# Fitting a helical minibinder to a carboxymuconolactone decarboxylase family protein

A helical surface rich in leucine and isoleucine, bordered by charged side chains, poses a double problem: a binder must cover the hydrocarbon while leaving each nearby charge with water or a partner. Such was the site on this target, an archaeal carboxymuconolactone decarboxylase family protein.

Target sequence: MIALALRRLVKQIFESLDESVKDIIDEMRESYGRVPFIADSIAKHKPELLVLDALSTLLTLRKPTVLSPKVAELVAISAAVALGCEHCTDFHIEAALREGASIEEVFDTILIAGLISRSARLAVGLRVLERVTSRIRRRRRREQH

Starting minibinder, 77 residues in three helices: SSPSMRRLMRMFARQAAKVVEEVSDDQDDELDKLILKHAKPVAKYGKEVDDKDSDENKKKLDRAILPLVQVLQAALA

Folding the sequences together gives this model.
């Protein structure tokens, strides 16, 4: 059962989609010199998601409520590095420099992302080690009794 | 700073205004209630931007759009 207001809003966005998708694609070309491959795929299969994703990106990353646009792009670099997305890292480094970040600020951001990523991986590994060794100790105690 | 993105935001506000006009306030569905709750400020501030295209009014509209977009993204996921 699809909600009436949701259905109406999606339908009305769909009726405007050709202009909206064109505006989004034009913005990508103007801002980055290229259109990301996944944008074409989203536009083909579920173009209302492209519109919503573009608005979310604009209002979260490019025009953040409290952070400066420079700091927001540095945060995006950190997330991209931690996720291991080279294309995302490339895009957001260029965006951060365009927003006035220094190369030194970008380098520190990359170091922080690496530091936290290392800690996260160690925590997973050490928790699993403790889980396995505890299970083995319980099995061995049961076998002795 | 992007004319294309400003146009997109005004189009989205216009569509939210049409939903507010066309869908009754007395919806029983919780998702419909949430969408209408967040669409009403978008419709209001979209109209204020149309009346006076100031930086203050544009900022109010921008802040209203994000919660509505987030609800729609969650609903369509």
């Amino acid at each position: 059962m699809i909600a009436l207001a949701l259905r109406r809003l999606v339908k009305q966005i769909f009726e405007s989609l050709d202009e909206s998708v064109k505006d989004i694609i034009d913005e990508m070309r103007e801002s980055y010199g290229r259109v990301p491959f996944i944008a074409d795929s989203i536009a083909k299969h579920k173009p209302e998601l492209l519109v919503l994703d573009a608005l979310s990106t604009l209002l979260t990353l490019r025009k953040p409520t409290v952070l400066s646009p420079k700091v927001a792009e540095l945060v995006a670099i950190s997330a991209a590095v931690a996720l291991g997305c080279e294309h995302c890292t490339d895009f957001h480094i260029e965006a951060a420099l365009r927003e006035g970040a220094s190369i030194e600020e970008v380098f520190d951001t990359i170091l922080i992302a690496g530091l936290i990523s290392r800690s996260a991986r160690l925590a997973v590994g050490l928790r699993v080690l403790e889980r396995v060794t505890s299970r083995i100790r319980r099995r061995r105690r049961r076998e002795q009794h | 700073s992007s004319p294309s993105m400003r146009r997109l935001m005004r189009m989205f506000a216009r569509q939210a205004a049409k939903v507010v006009e066309e869908v009754s306030d007395d919806q029983d569905d919780e998702l419909d209630k949430l969408i209408l709750k967040h669409a009403k400020p978008v419709a209001k501030y979209g109209k204020e931007v149309d009346d006076k295209d100031s930086d203050e009014n544009k900022k109010k509209l921008d802040r209203a759009i994000l919660p509505l977009v987030q609800v729609l993204q969650a609903a369509l996921a």

All structures and binding outcomes described here were computed, not measured in a laboratory.

At the start, the binder's first helix ran from target Glu27 toward target Ala5, its second met the target's amino terminus, and its third lay along target Leu49 to Leu59. Each new design was made from the best design so far and compared with it.

## 1. L72K and L76I

Carrying L72K and L76I, the modelled complex appeared far less stable than the starting one. In the binder's third helix, Leu72 had rested between target Leu9 and Leu52, whereas lysine met Val10 and Leu52. Binder Ile76 left target Val10 for the region from Lys46 to Leu52, and the pose shifted. Burying a charge among hydrocarbons was a plausible cause, although neither mutation was tested alone. Both were discarded.

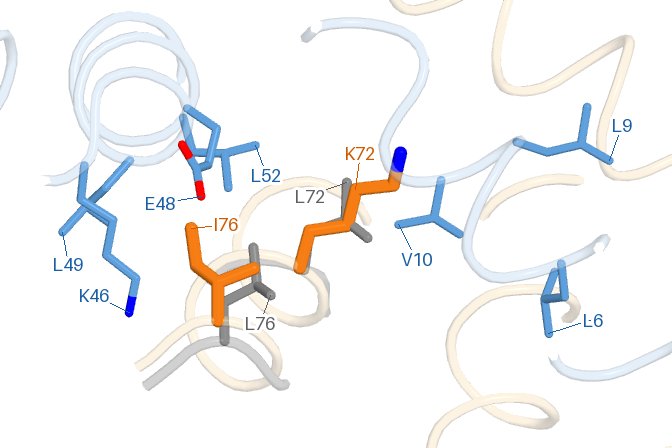
L72K and L76I near target Leu9, Val10, Leu49 and Leu52, with old side chains gray, new ones orange and target residues blue. Throughout, dashed lines are the polar contacts of just the one model drawn; the text follows the consensus of the predictions, so the two can differ.

## 2. S4Y and L68N

The S4Y and L68N variant's predicted engagement with the target faded. Tyr4, in the binder's first helix, touched target Asp23 as serine had. In the third helix, Asn68 lost leucine's contact with target Leu9, and the binder moved. Removing that hydrophobic contact may have been the costlier change, but the tyrosine could have contributed. The starting design was retained.

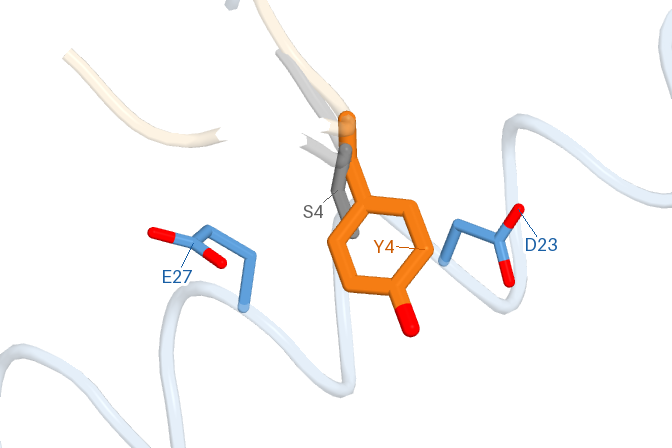
S4Y beside target Asp23 and Glu27.

## 3. V19I and L36F

With V19I and L36F, the design ranked alongside the starting one in predicted binding. At first-helix position 19, isoleucine kept valine's contact with target Leu9 but exchanged Ala5 and Arg8 for Ile13. In the binder's second helix, Phe36 lost leucine's contact with target Ala5. The added bulk seemed only to redistribute the packing, and neither mutation was kept.

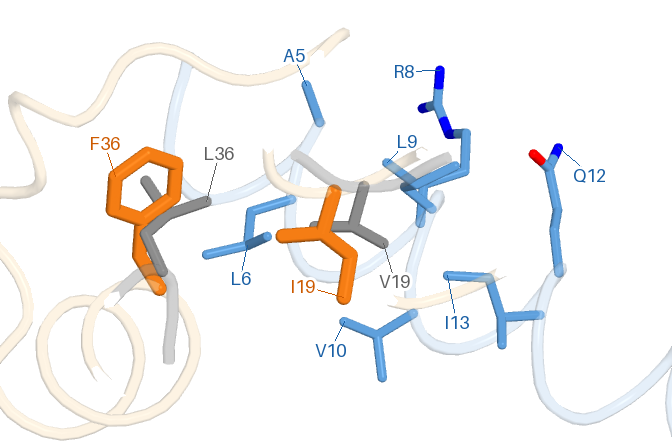
V19I and L36F with target Ala5, Arg8, Leu9 and Ile13.

## 4. S4R and Q15A

For S4R with Q15A, predicted binding was higher. Binder Ser4 had touched only target Asp23, whereas arginine also reached Asp26 and formed salt bridges with Glu27 and Glu30. Farther along the first helix, Ala15 stayed against target Gln12 but gave up glutamine's hydrogen bond to Ser16. Either the complementary charge or the small, helix-favoring alanine could have helped. Both were carried forward in the new best design so far.

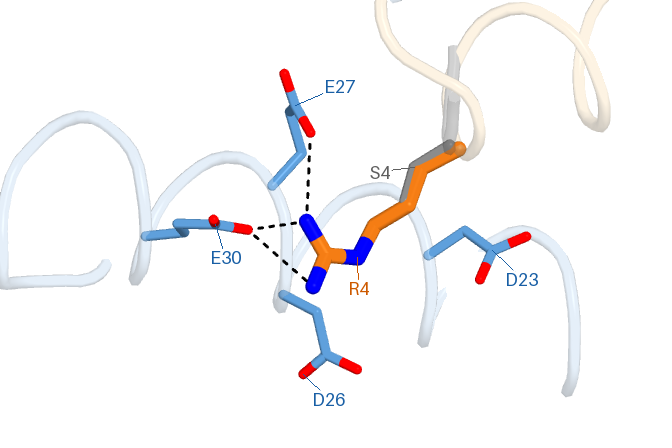
S4R facing target Asp23, Asp26, Glu27 and Glu30.

## 5. R4H and K18T

Carrying R4H and K18T, the modelled complex appeared about as stable as that of the best design so far. Binder His4 replaced arginine's salt bridges with hydrogen bonds to target Asp23 and Glu30. Thr18, also in the first helix, touched target Gln12 as lysine had. The acidic patch apparently accepted a hydrogen-bonding partner in place of a full charge. Neither mutation was adopted.

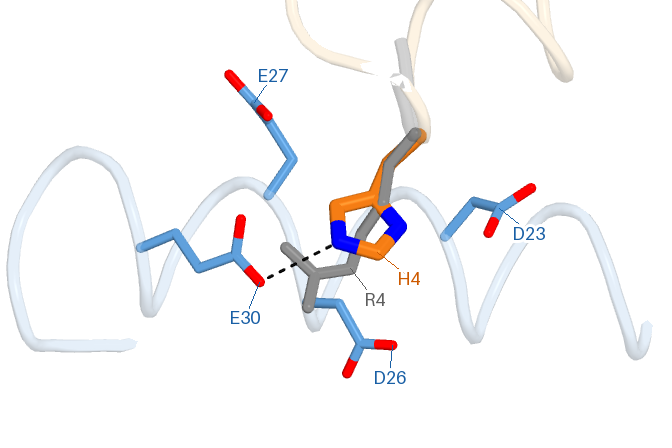
R4H alongside target Asp23, Asp26, Glu27 and Glu30.

## 6. R4N and Q27F

The R4N and Q27F variant's engagement was predicted to remain steady. Binder Asn4 lost the salt bridges and reached only target Asp23. At loop position 27, glutamine had grazed target Leu4, and phenylalanine merely brushed Ile2. Since so little was gained in exchange, the salt bridges seemed dispensable. The best design so far was unchanged.

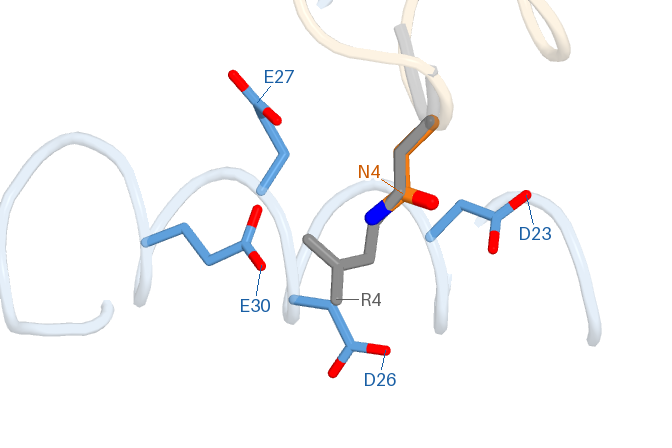
R4N near target Asp23, Asp26, Glu27 and Glu30.

## 7. D62M

With D62M, the binder was expected to rank level with the best design so far. Asp62, in its third helix, had lain against target Leu59 and formed a salt bridge with Lys63. Methionine touched both without pairing charges. Nonpolar contact may have offset the lost bridge, or the bridge may have been worth little. Aspartate stayed.

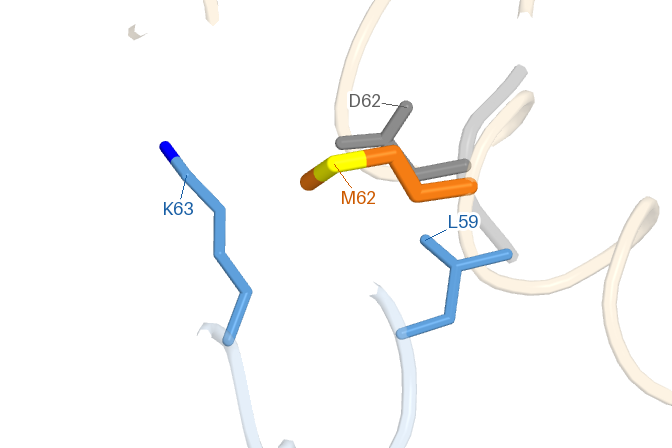
D62M beside target Leu59 and Lys63.

## 8. L72M

For L72M, computed binding held steady. Binder Met72 preserved leucine's contacts with target Leu9 and Leu52 and added Leu6, while binder Ala75 and Leu76 lost touch with that same residue. Set against the lysine in design 1, this suggested that the position tolerated a different shape if it remained hydrophobic. Leucine was retained.

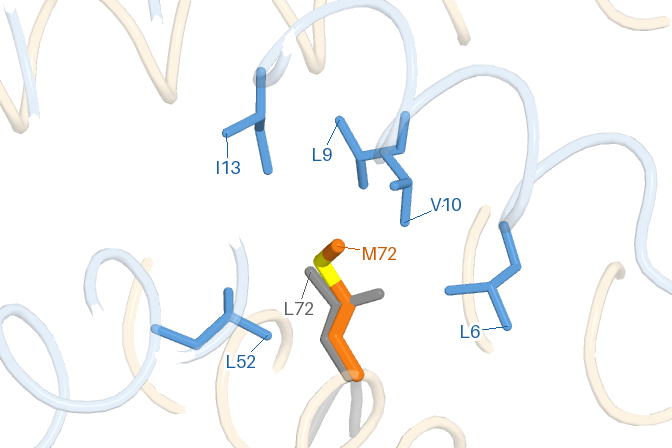
L72M among target Leu6, Leu9 and Leu52.

## 9. I35H

Carrying I35H, the predicted complex appeared less stable than that of the best design so far. Ile35, in the binder's second helix, had covered target Ala5 and Leu6, but histidine met only Leu6. Other contacts rearranged, with binder Val19 also leaving target Ala5. A flat, polar ring probably suited this aliphatic patch poorly, and the mutation was dropped.

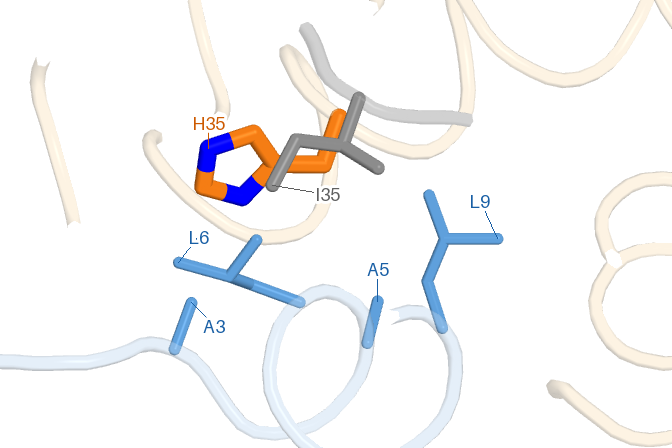
I35H with target Ala3, Ala5, Leu6 and Leu9.

## 10. L8I and I35V

The L8I and I35V variant's modelled engagement stayed about the same. Ile8, in the binder's first helix, kept leucine's contacts with target Ser20, Ile24 and Leu55. Binder Val35, unlike histidine, still reached both target Ala5 and Leu6. Aliphatic character seemed to matter more here than exact branching or length. Neither mutation was carried forward.

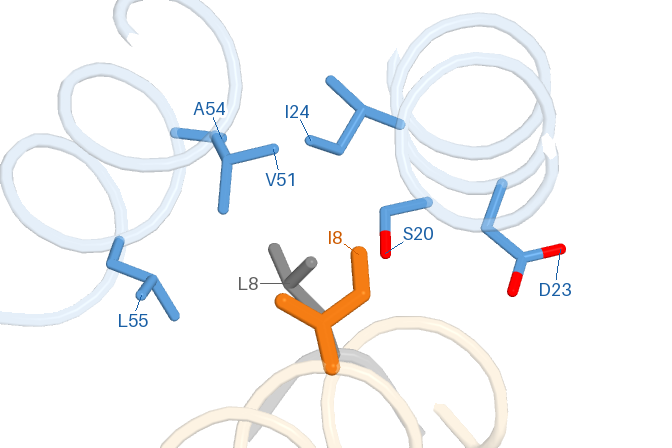
L8I near target Ser20, Ile24 and Leu55.

## 11. A15L

With A15L, the design ranked beside the best design so far in predicted binding. The longer first-helix side chain met target Ile13 instead of Gln12. Elsewhere, binder Phe12 gained target Leu52, while the losses included the salt bridge from binder Glu22 to target Arg8. These changes may have cancelled, and alanine remained.

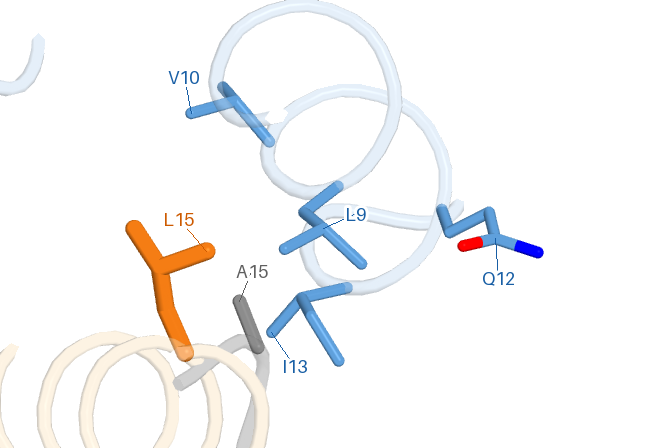
A15L next to target Gln12 and Ile13.

## 12. V69M

For V69M, predicted binding was far lower. Val69, in the binder's third helix, had nestled among target Leu52, Leu55 and Ser56, and methionine lost the contact with Leu52. That loss alone hardly explained so large a drop. Possibly a long side chain could not fit where compact valine had let the helices approach closely, even though both were hydrophobic. Valine was kept.

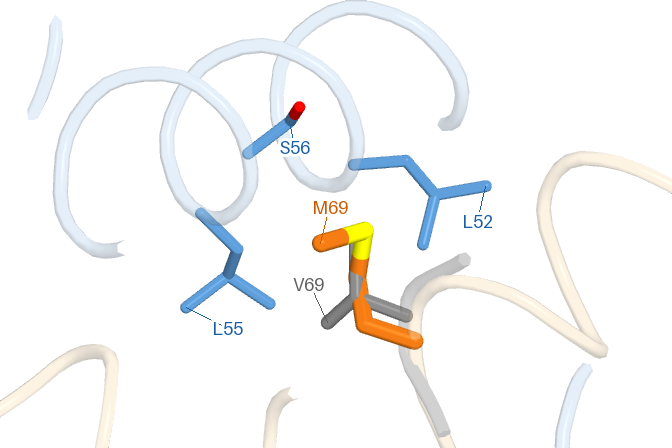
V69M among target Leu52, Leu55 and Ser56.

## 13. M11R

Carrying M11R, the modelled complex appeared more stable than that of the best design so far. Met11, in the binder's first helix, had leaned on target Ser16. Arginine lay along target Glu19, made a hydrogen bond to Ser20 and formed a salt bridge with Asp23. Its positive, hydrogen-donating guanidinium group probably matched this polar, acidic stretch better than methionine's thioether. Made alone, M11R could be credited with the gain, and it was carried forward.

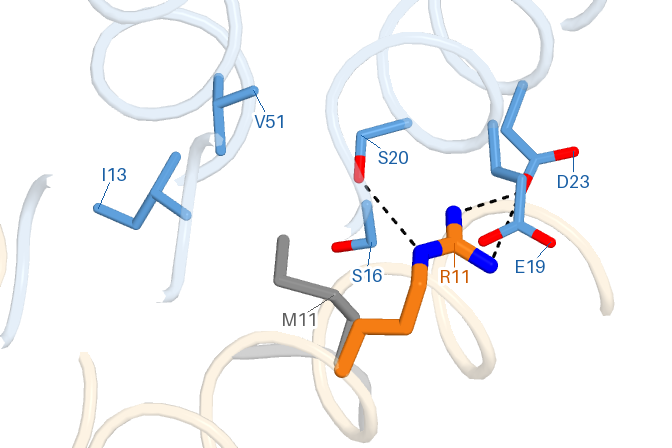
M11R with target Ser16, Glu19, Ser20 and Asp23.

## 14. M9Q and S24P

The M9Q and S24P variant's predicted engagement intensified. Gln9, in the binder's first helix, touched target Leu58 as methionine had. In the following loop, Ser24 had made no lasting contact, and proline only skimmed target Leu4. The contacts did not explain the gain. Proline restricts the backbone and might have steadied the loop, but its effect could not be separated from glutamine's. Both entered the best design so far.

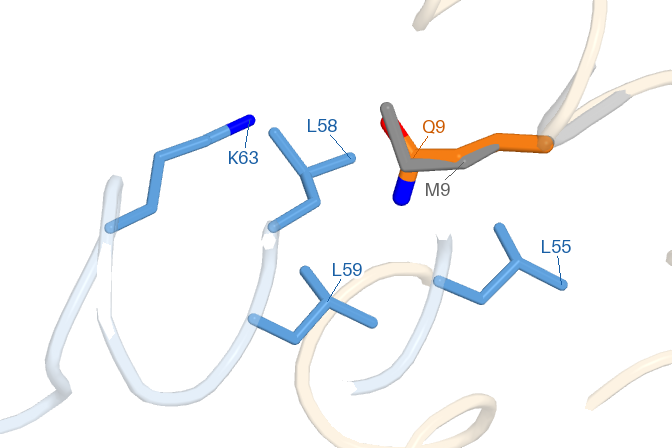
M9Q near target Leu55, Leu58, Leu59 and Lys63.

## 15. R4S and K59E

With R4S and K59E, the binder was predicted to rank alongside the best design so far. Restoring binder Ser4 removed the salt bridges to target Glu27 and Glu30, leaving contact with Asp23. Third-helix position 59 had no persistent target contact with either charge. This again suggested that binder Arg4 was optional, and that Q15A might have mattered in design 4. Neither new mutation was kept.

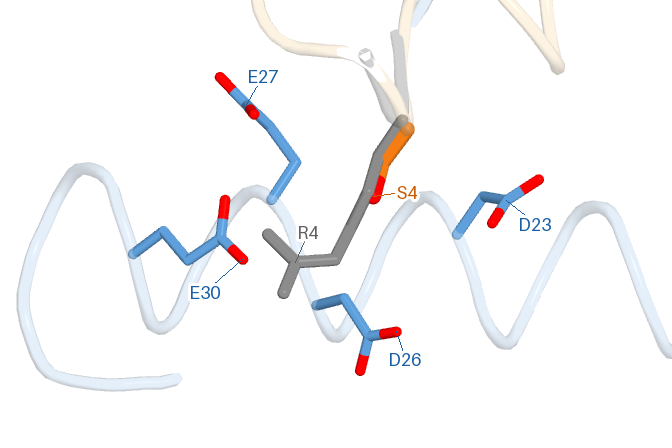
R4S opposite target Asp23, Asp26, Glu27 and Glu30.

## 16. D50E

For D50E, computed binding was essentially unchanged. Neither aspartate nor glutamate at this position in the binder's second helix made sustained contact with the target. Adding a methylene group while preserving the charge presumably altered little so far from the interface. Aspartate was retained.

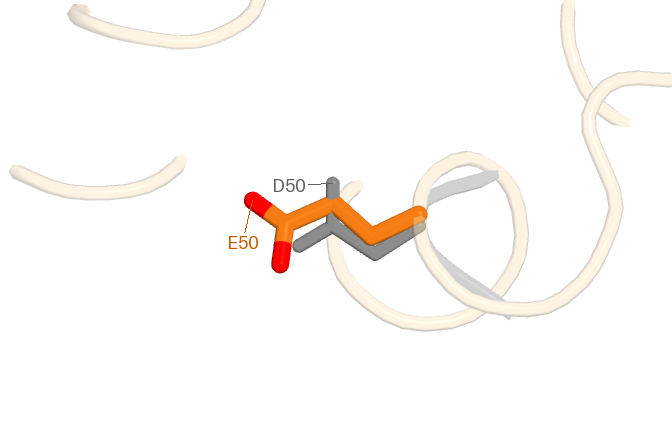
D50E, with no target residue close enough to be drawn.

## 17. P24Y and D62F

Carrying P24Y and D62F, the predicted complex appeared far less stable than that of the best design so far. Tyr24, in the binder's loop, lost proline's faint contact with target Leu4. Binder Phe62 touched target Leu59 and Lys63 without aspartate's salt bridge. Methionine had given up that bridge harmlessly, so its loss was an unlikely explanation by itself. The rigid ring at position 62, the replacement of proline, or both might have been responsible. Both mutations were discarded.

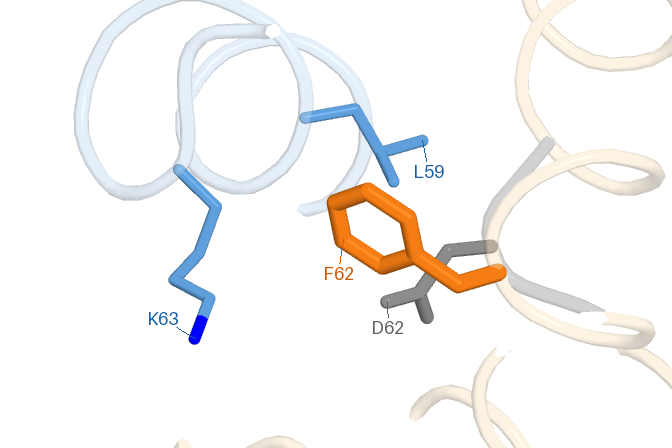
D62F beside target Leu59 and Lys63.

## What this target wanted from a binder

The best design overall was design 14, which carried S4R, M9Q, M11R, Q15A and S24P. Its predicted binding was far better than that of the start, and its interface was modelled with confidence.

Final sequence: SSPRMRRLQRRFARAAAKVVEEVPDDQDDELDKLILKHAKPVAKYGKEVDDKDSDENKKKLDRAILPLVQVLQAALA

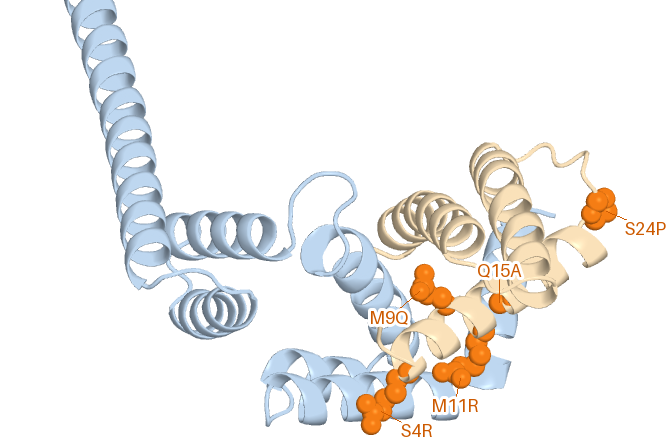
The whole final complex, with the target pale blue, the binder pale orange and side chains that differ from the start as orange spheres.

The predictions favored a hydrophobic core in which binder Leu8, Phe12, Val19, Ile35, Leu68, Val69, Leu72 and Leu76 covered the target's aliphatic face, including Leu6, Leu9, Leu52 and Leu55. Similar nonpolar side chains were tolerated at binder positions 8, 19, 35 and 72, whereas position 69 strongly preferred compact valine to methionine. Binder Asp32 hydrogen-bonded to the target's amino-terminal backbone, although its importance was never tested.

At the rim, the predictions most clearly favored arginine at binder position 11, facing target Glu19, Ser20 and Asp23. Binder position 4 accepted several polar residues, and position 15 accepted alanine or leucine, while Gln9 and Pro24 were supported only as a pair.

The predictions disfavored histidine at binder position 35 and methionine at 69. With less certainty, because those mutations came in pairs, they also argued against polar or charged residues at 68 and 72, and against aromatic rings at 24 and 62 together.